A tryptophan lies at the heart of this binding site, its broad ring offering a surface for nonpolar side chains to rest on. It belongs to our target, an FHA domain-containing protein from Spirochaetales.

Target sequence: MGFKYCKEGHVMDPSWKQCPVCLAPLRGWLVQLKDNLPGTVYTIHEGKSFIGSGADCEIRILDGNLSRQHAYMTIADSICSIVDLGNGALIKVNNCETVKTTLIDGDVIQLGDLSFKIKLL

We start from this 74-residue minibinder: NNEEEDEEVSEEEIEEMEKKLEKYKEYKENDDGVSEEELEELEEEIMDLIRRFQRSRSAKVMKLIYEFGILLAN

Predicted complex (target, then binder):
């Protein structure tokens, strides 16, 4: 397998899903919480990121019974928020069902059957 | 010649991050003699390195950033 290039011409490792140079600045991580196994970690970047099982989601989560577009997250001006899209089980933030809320470092988010801790830079 | 215009992370900085990640892993797996304050300080040091690495195109740097996220889950 040869080199992989993004649409702006930046070279990528073939194992990467997205070009880090083209992505907005890194702002944190969505860290899956598991009892007995290492959790999956997703990077979070400035701007809007769709979360779901769909191939077009910036944060693509294939387990946990997420809808194709389950929620989206927005980071702008140092404010992180999450919005449920109404396509599946309602998200929870710190055990509270919510349609829309701001997130702070350390918040726990339930998406479908999975729980995550957000770590913000 | 290839341009290395986006090489913003020195080998020394990569080694520093690797060393801090190994120390952080040790703290998370074995909590003898480590206060929450010491753990938080190390986390902040790693976060500062990551802020400096944000423009790197290196697969090695991205893997180190991903490893830190995994350790956060522990």
């Amino acid at each position: 397998m040869g080199f992989k290039y993004c649409k702006e011409g930046h070279v990528m490792d073939p194992s990467w899903k997205q070009c880090p140079v083209c992505l907005a600045p890194l702002r944190g991580w969505l860290v899956q919480l598991k009892d007995n196994l290492p959790g999956t970690v997703y990077t979070i970047h400035e701007g809007k990121s769709f979360i779901g099982s769909g191939a077009d989601c910036e944060i693509r989560i294939l387990d946990g019974n997420l809808s194709r577009q389950h929620a989206y997250m927005t980071i702008a001006d140092s404010i992180c928020s999450i919005v449920d899209l109404g396509n599946g089980a309602l998200i929870k933030v710190n055990n509270c069902e919510t349609v829309k809320t701001t997130l702070i470092d350390g918040d726990v988010i339930q998406l479908g059957d999975l729980s995550f801790k957000i770590k913000l830079l | 010649n290839n341009e290395e215009e986006d090489e913003e992370v020195s080998e020394e900085e990569i080694e520093e991050m690797e060393k801090k990640l190994e120390k952080y892993k040790e703290y998370k797996e074995n909590d003898d003699g480590v206060s929450e304050e010491e753990l938080e300080e190390l986390e902040e040091e790693i976060m500062d390195l990551i802020r400096r690495f944000q423009r790197s195109r290196s697969a090695k740097v991205m893997k180190l950033i991903y490893e830190f996220g995994i350790l956060l889950a522990n």

All structures and binding changes here are computational predictions, not experimental observations.

The binder presents its second and third helices to the target, with Met47, Ile50, Ile65, Phe68 and Leu72 gathered around that tryptophan, Trp29. Each trial mutates the best design so far and is compared with it.

Problem: What happens if we combine E43A in the binder's second helix with L72V in its third?

Solution: The pair is predicted to weaken binding and is dropped. Glu43 forms a salt bridge with target Lys119, while Leu72 lies against target Trp29, Val31 and Lys119. Alanine removes the charge and valine shortens the nonpolar reach. Either could matter, but the variant has no reliable bound structure to inspect.

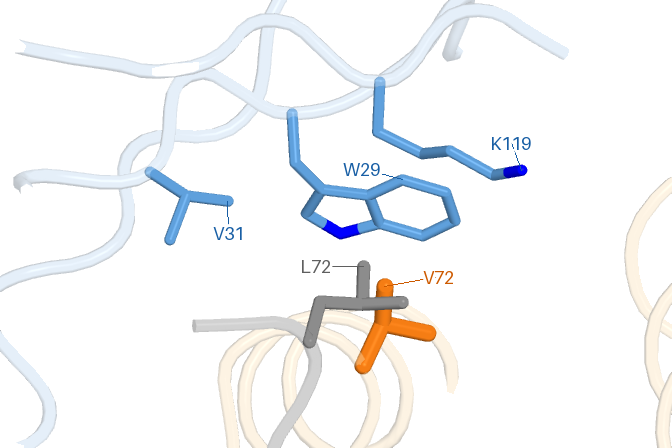
L72V beside target Trp29, Val31 and Lys119, with the old side chain in gray, the new one in orange and target residues in blue. Dashes in these pictures mark polar contacts in a single prediction; the text follows the consensus of the predictions, so the two can differ.

Problem: Suppose we add two hydrophobic side chains, with R51I in the second helix and G69L in the third. How does the binder fare?

Solution: Predicted binding is reduced, so we keep the starting design. There, Arg51 rests on target Leu121, and Gly69 just grazes target Trp29, Val31 and Val41. Leucine may be too large for that gap, or isoleucine may replace arginine poorly. The variant's placement is too uncertain to tell.

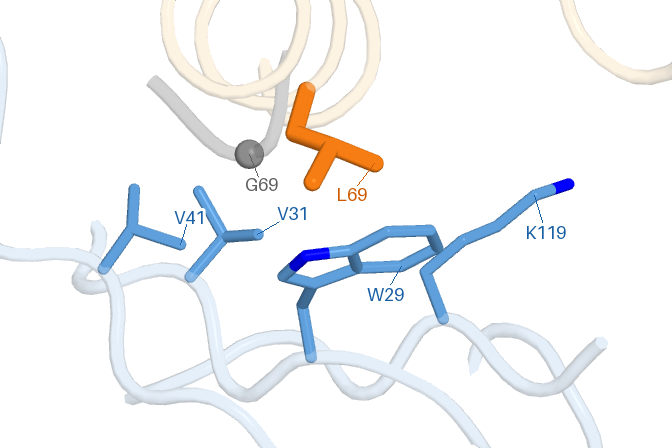
G69L with target Trp29, Val31, Val41 and Lys119.

Problem: What does R57M do in the loop between these helices?

Solution: Predicted binding is essentially unchanged, and the mutation is not kept. Arg57 only brushes target His10 and Val21, and methionine finds no lasting partner. Although the binder shifts on the target, those glancing contacts seem to count for little.

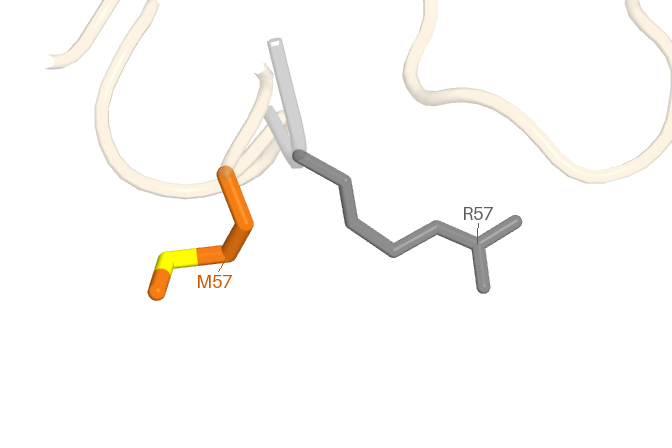
R57M, with the old binder laid onto the new pose and no target residue near enough to draw.

Problem: How about R51E in the second helix together with I65Q in the third?

Solution: This trial is predicted to be harmful, and we discard it. It reverses the charge beside target Leu121 and puts a polar amide where Ile65 meets target Trp29. Burying an amide without hydrogen-bond partners is usually costly, but with two mutations and no dependable model of the complex, the cause stays open.

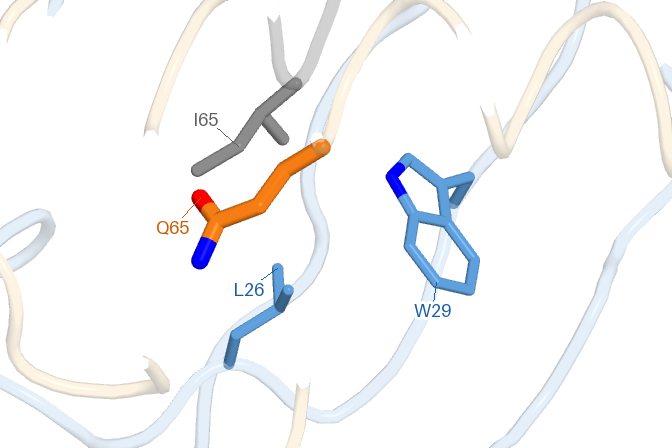
I65Q with target Leu26 and Trp29.

Problem: What should we expect from R51Q and L72F, again one in each helix?

Solution: They are predicted to weaken binding, so the starting design stands. Glutamine offers target Leu121 a shorter, uncharged neighbor, while phenylalanine brings a rigid ring to leucine's place among target Trp29, Val31 and Lys119. Crowding is plausible, though the new contacts cannot be assigned with confidence.

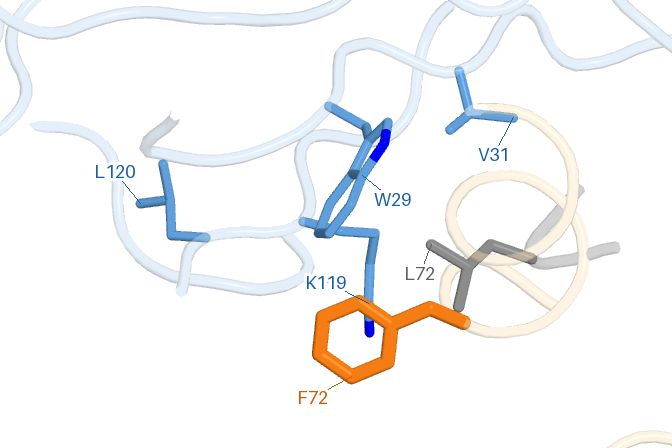
L72F with target Trp29, Val31, Lys119 and Leu120.

Problem: Now take R55Y, just past the second helix, with G69A in the third. Which way does binding move?

Solution: Predicted binding is improved, and this becomes the best design so far. Ala69 settles against target Trp29, which glycine hardly reached, whereas neither Arg55 nor Tyr55 holds a steady contact. A methyl group can fill a small gap and favors a helix, making alanine an appealing explanation, although the trial does not isolate it.

The binder also shifts. Its Arg51 gains a hydrogen bond to the backbone of target Leu120, its Gln54 gains one to target Arg27, and its Glu44 comes near the like-charged target Asp105.

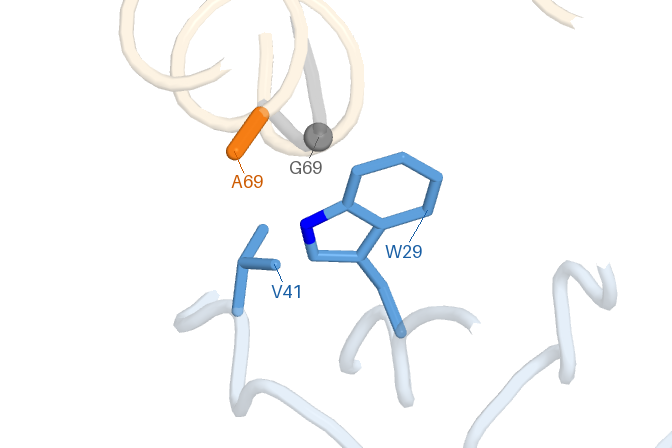
G69A with target Trp29 and Val41.

Problem: From this design, what follows from R51H in the second helix and F68Y in the third?

Solution: The pair is predicted to weaken binding greatly and is rejected. Histidine may be unable to reproduce arginine's contacts with target Leu120 and Leu121, and tyrosine adds a polar hydroxyl to a ring lying against target Trp29. No trustworthy bound arrangement emerges to separate these possibilities.

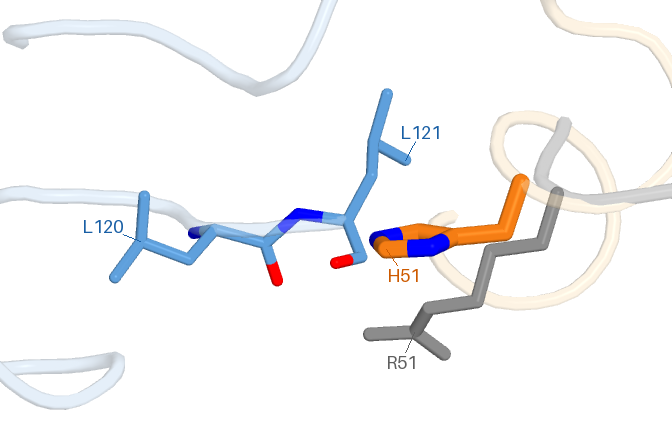
R51H with target Leu120 and Leu121, the variant laid onto the earlier design's pose.

Problem: What if we pair I50V in the second helix with N74L at the binder's C-terminus?

Solution: Predicted binding is greatly improved, and both mutations are carried forward. Valine, one carbon smaller, keeps isoleucine's contacts with target Trp29 and Leu121. Leu74 lies against target Pro38, a nonpolar surface that asparagine did not engage.

The binder moves again. Gln54 now nestles against target Leu26 and hydrogen-bonds to its backbone, and Tyr55 bonds to the backbone of target Leu23. Glu44 leaves target Asp105, Met47 leaves target Trp29, and Glu43 loses its salt bridge to target Lys119. The gain may reflect this whole rearrangement, so neither mutation can claim it alone.

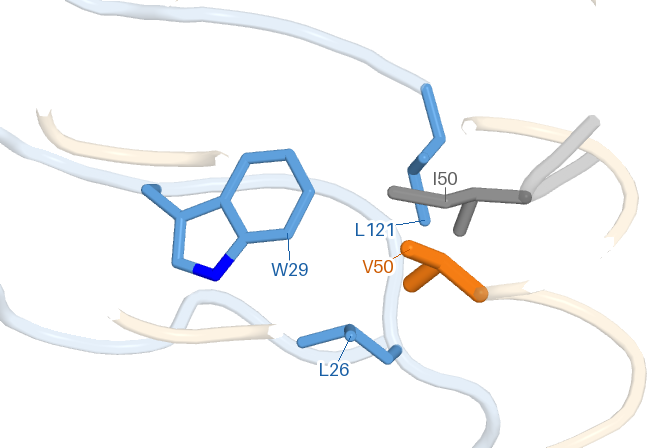
I50V with target Leu26, Trp29 and Leu121.

Problem: How does the design respond to G33N, in the loop before the second helix?

Solution: The mutation is predicted to be harmless but brings no gain, so glycine stays. Neither residue keeps in contact with the target, which probably explains the indifference.

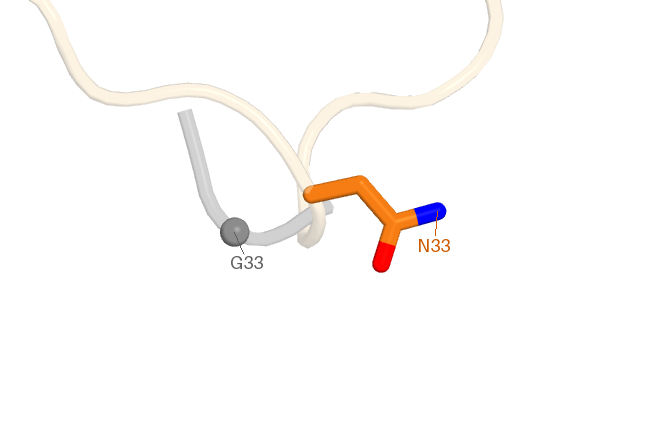
G33N, with no target residue close enough to show.

Problem: What happens when M47K puts a positive charge into the second helix?

Solution: It is predicted to strengthen binding and joins the best design so far. Methionine rests on target Leu121; lysine preserves that contact and adds a hydrogen bond to the backbone of target Leu120. This single mutation earns the credit, probably because lysine combines a nonpolar stem for packing with an amino tip that can donate to a backbone carbonyl.

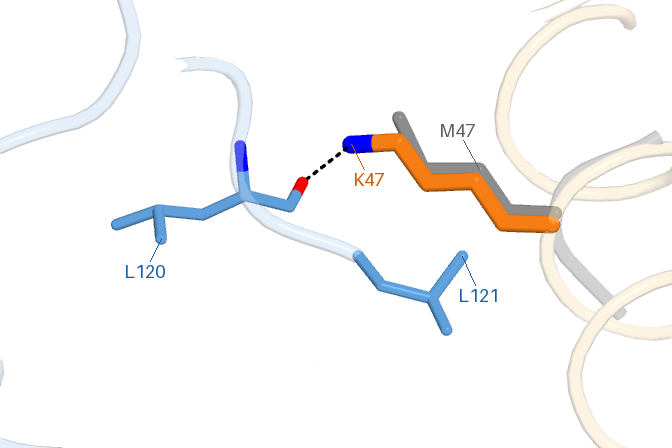
M47K with target Leu120 and Leu121.

Problem: What do E3N and E4H do near the binder's N-terminus?

Solution: Predicted binding is about the same, and neither is retained. The two glutamates have no stable target contacts, nor does Asn3, and His4 merely skims target Leu23. So light a touch apparently adds little.

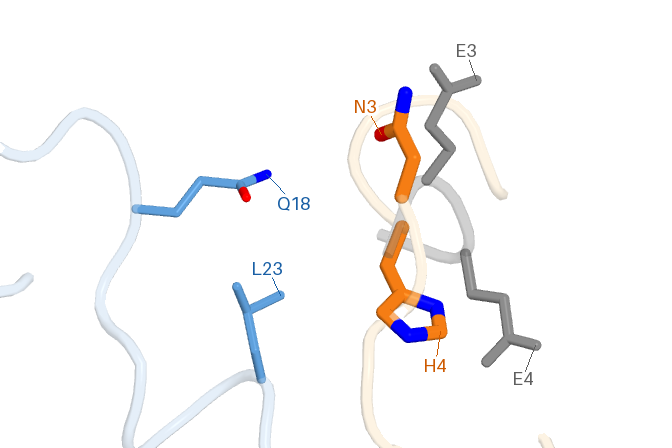
E4H and E3N with target Gln18 and Leu23.

Problem: And what about E4H by itself?

Solution: It is predicted to be neutral and is left behind. This time histidine, like the glutamate it replaces, has no persistent partner, suggesting that its brush with target Leu23 is incidental.

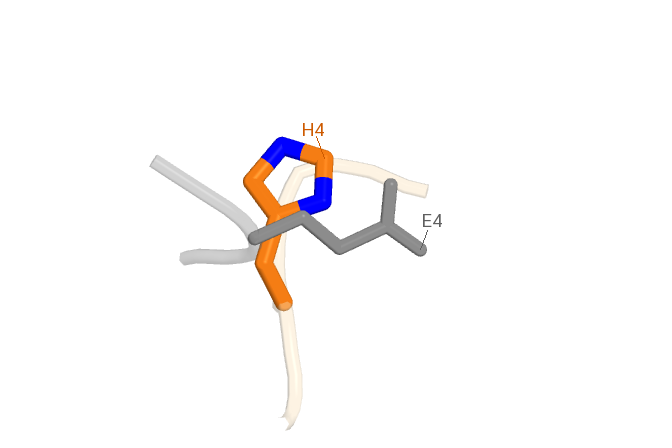
E4H, with no target residue within drawing range.

Problem: Consider E44R in the second helix and E67L in the third. What comes of replacing these acids?

Solution: Predicted binding is effectively unchanged, so both glutamates remain. Neither position engages the target steadily, before or after. A residue can belong to a binding helix without taking part in the interface.

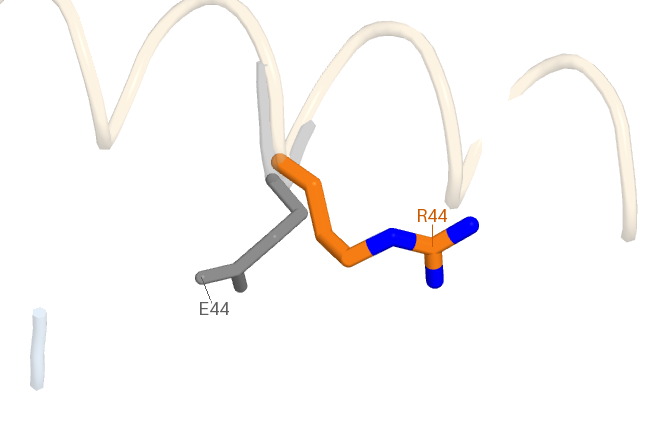
E44R, with no target residue near enough to appear.

Problem: What is the effect of R51S alone, in the second helix?

Solution: It is predicted to be harmful, and we keep arginine. In the best design so far, Arg51 lies along target Leu121 and hydrogen-bonds to its backbone, whereas serine scarcely reaches that residue. Length and a hydrogen-bonding tip both seem useful here. Losing arginine may therefore have contributed to the earlier paired setbacks, though that does not clear the accompanying mutations.

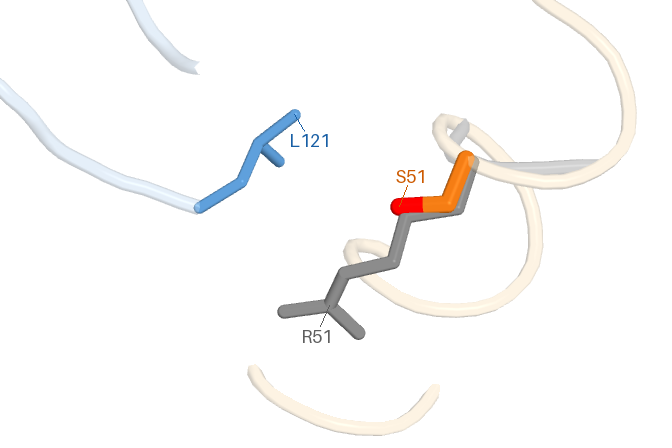
R51S with target Leu121.

Problem: Where do E5P in the N-terminal tail and M17F in the first helix take us?

Solution: They leave predicted binding much as it was and are not adopted. Pro5 gains a contact with target Leu23 that glutamate lacked, while position 17 has no regular partner in either form. A new contact need not bring a benefit, perhaps because pinning down a flexible tail has its own cost.

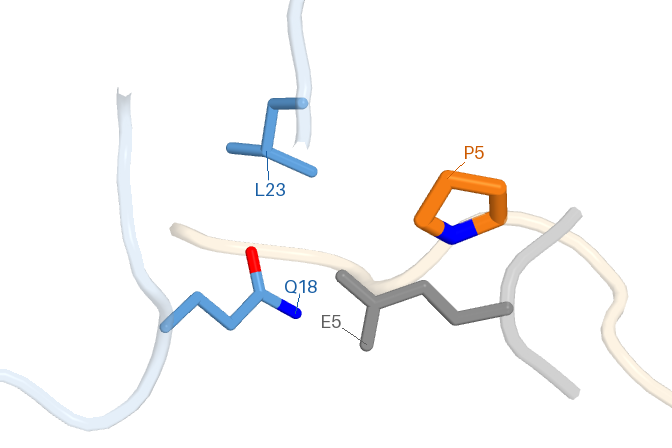
E5P with target Gln18 and Leu23.

Problem: How does E3N fare on its own?

Solution: It is predicted to be harmless, with no advantage to carry forward. Neither glutamate nor asparagine at this tail position holds on to the target, consistent with the earlier paired trial.

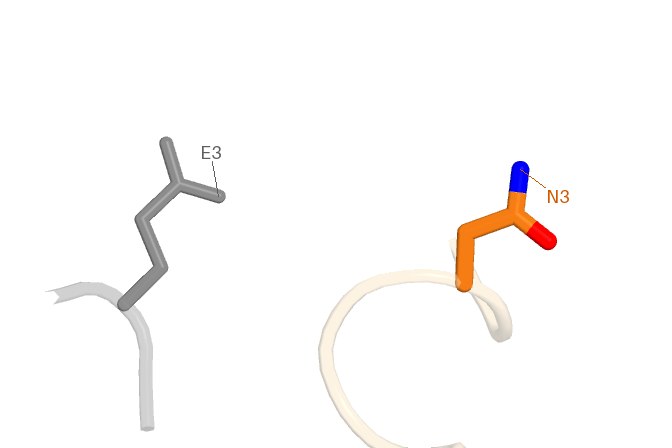
E3N, with the old binder laid onto the new pose and no target residue close enough to draw.

Problem: What results from K47R and V50N, about a turn apart on the second helix?

Solution: Predicted binding is sharply reduced, and both are discarded. Asparagine puts a polar group where Val50 meets target Trp29 and Leu121, and arginine's bulkier tip may disturb the bond that Lys47 makes to the backbone of target Leu120. Both explanations are inferences, since the variant cannot be placed reliably.

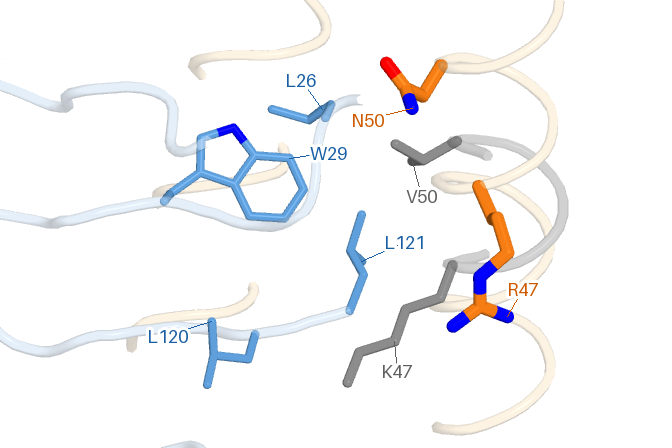
V50N and K47R with target Leu26, Trp29, Leu120 and Leu121.

The best design overall carries M47K, I50V, R55Y, G69A and N74L. It has a confidently modelled interface and is predicted to bind far better than the starting design.

Final sequence: NNEEEDEEVSEEEIEEMEKKLEKYKEYKENDDGVSEEELEELEEEIKDLVRRFQYSRSAKVMKLIYEFAILLAL

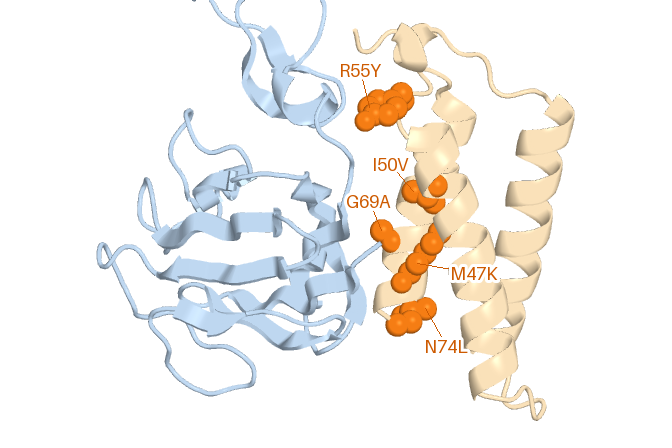
The final complex, with the target in pale blue, the binder in pale orange and side chains that differ from the start as orange spheres.

So what does this target want from a binder? The predictions favor a nonpolar cluster around target Trp29, supplied by binder Val50, Ile65, Phe68, Leu72 and a small Ala69. Beside it, binder Tyr66, Ile70, Ala73 and Leu74 extend the packing across the patch formed by target Val31, Pro38 and Val41, while Met62 rests on target Lys7.

They also favor side chains that can both pack and hydrogen-bond to the target's backbone. Binder Lys47 and Arg51, both long and positively charged, do this at target Leu120 and Leu121, and each has the support of a single-mutation trial. Binder Gln54 and Tyr55 play similar roles at target Leu26 and Leu23.

The predictions argue against replacing Arg51. Less certainly, because the mutations came in pairs, they discourage polar residues at binder positions 50 and 65, tyrosine at 68, a bulky residue at 69 and resizing Leu72. The changes tried in the N-terminal tail offer little predicted return.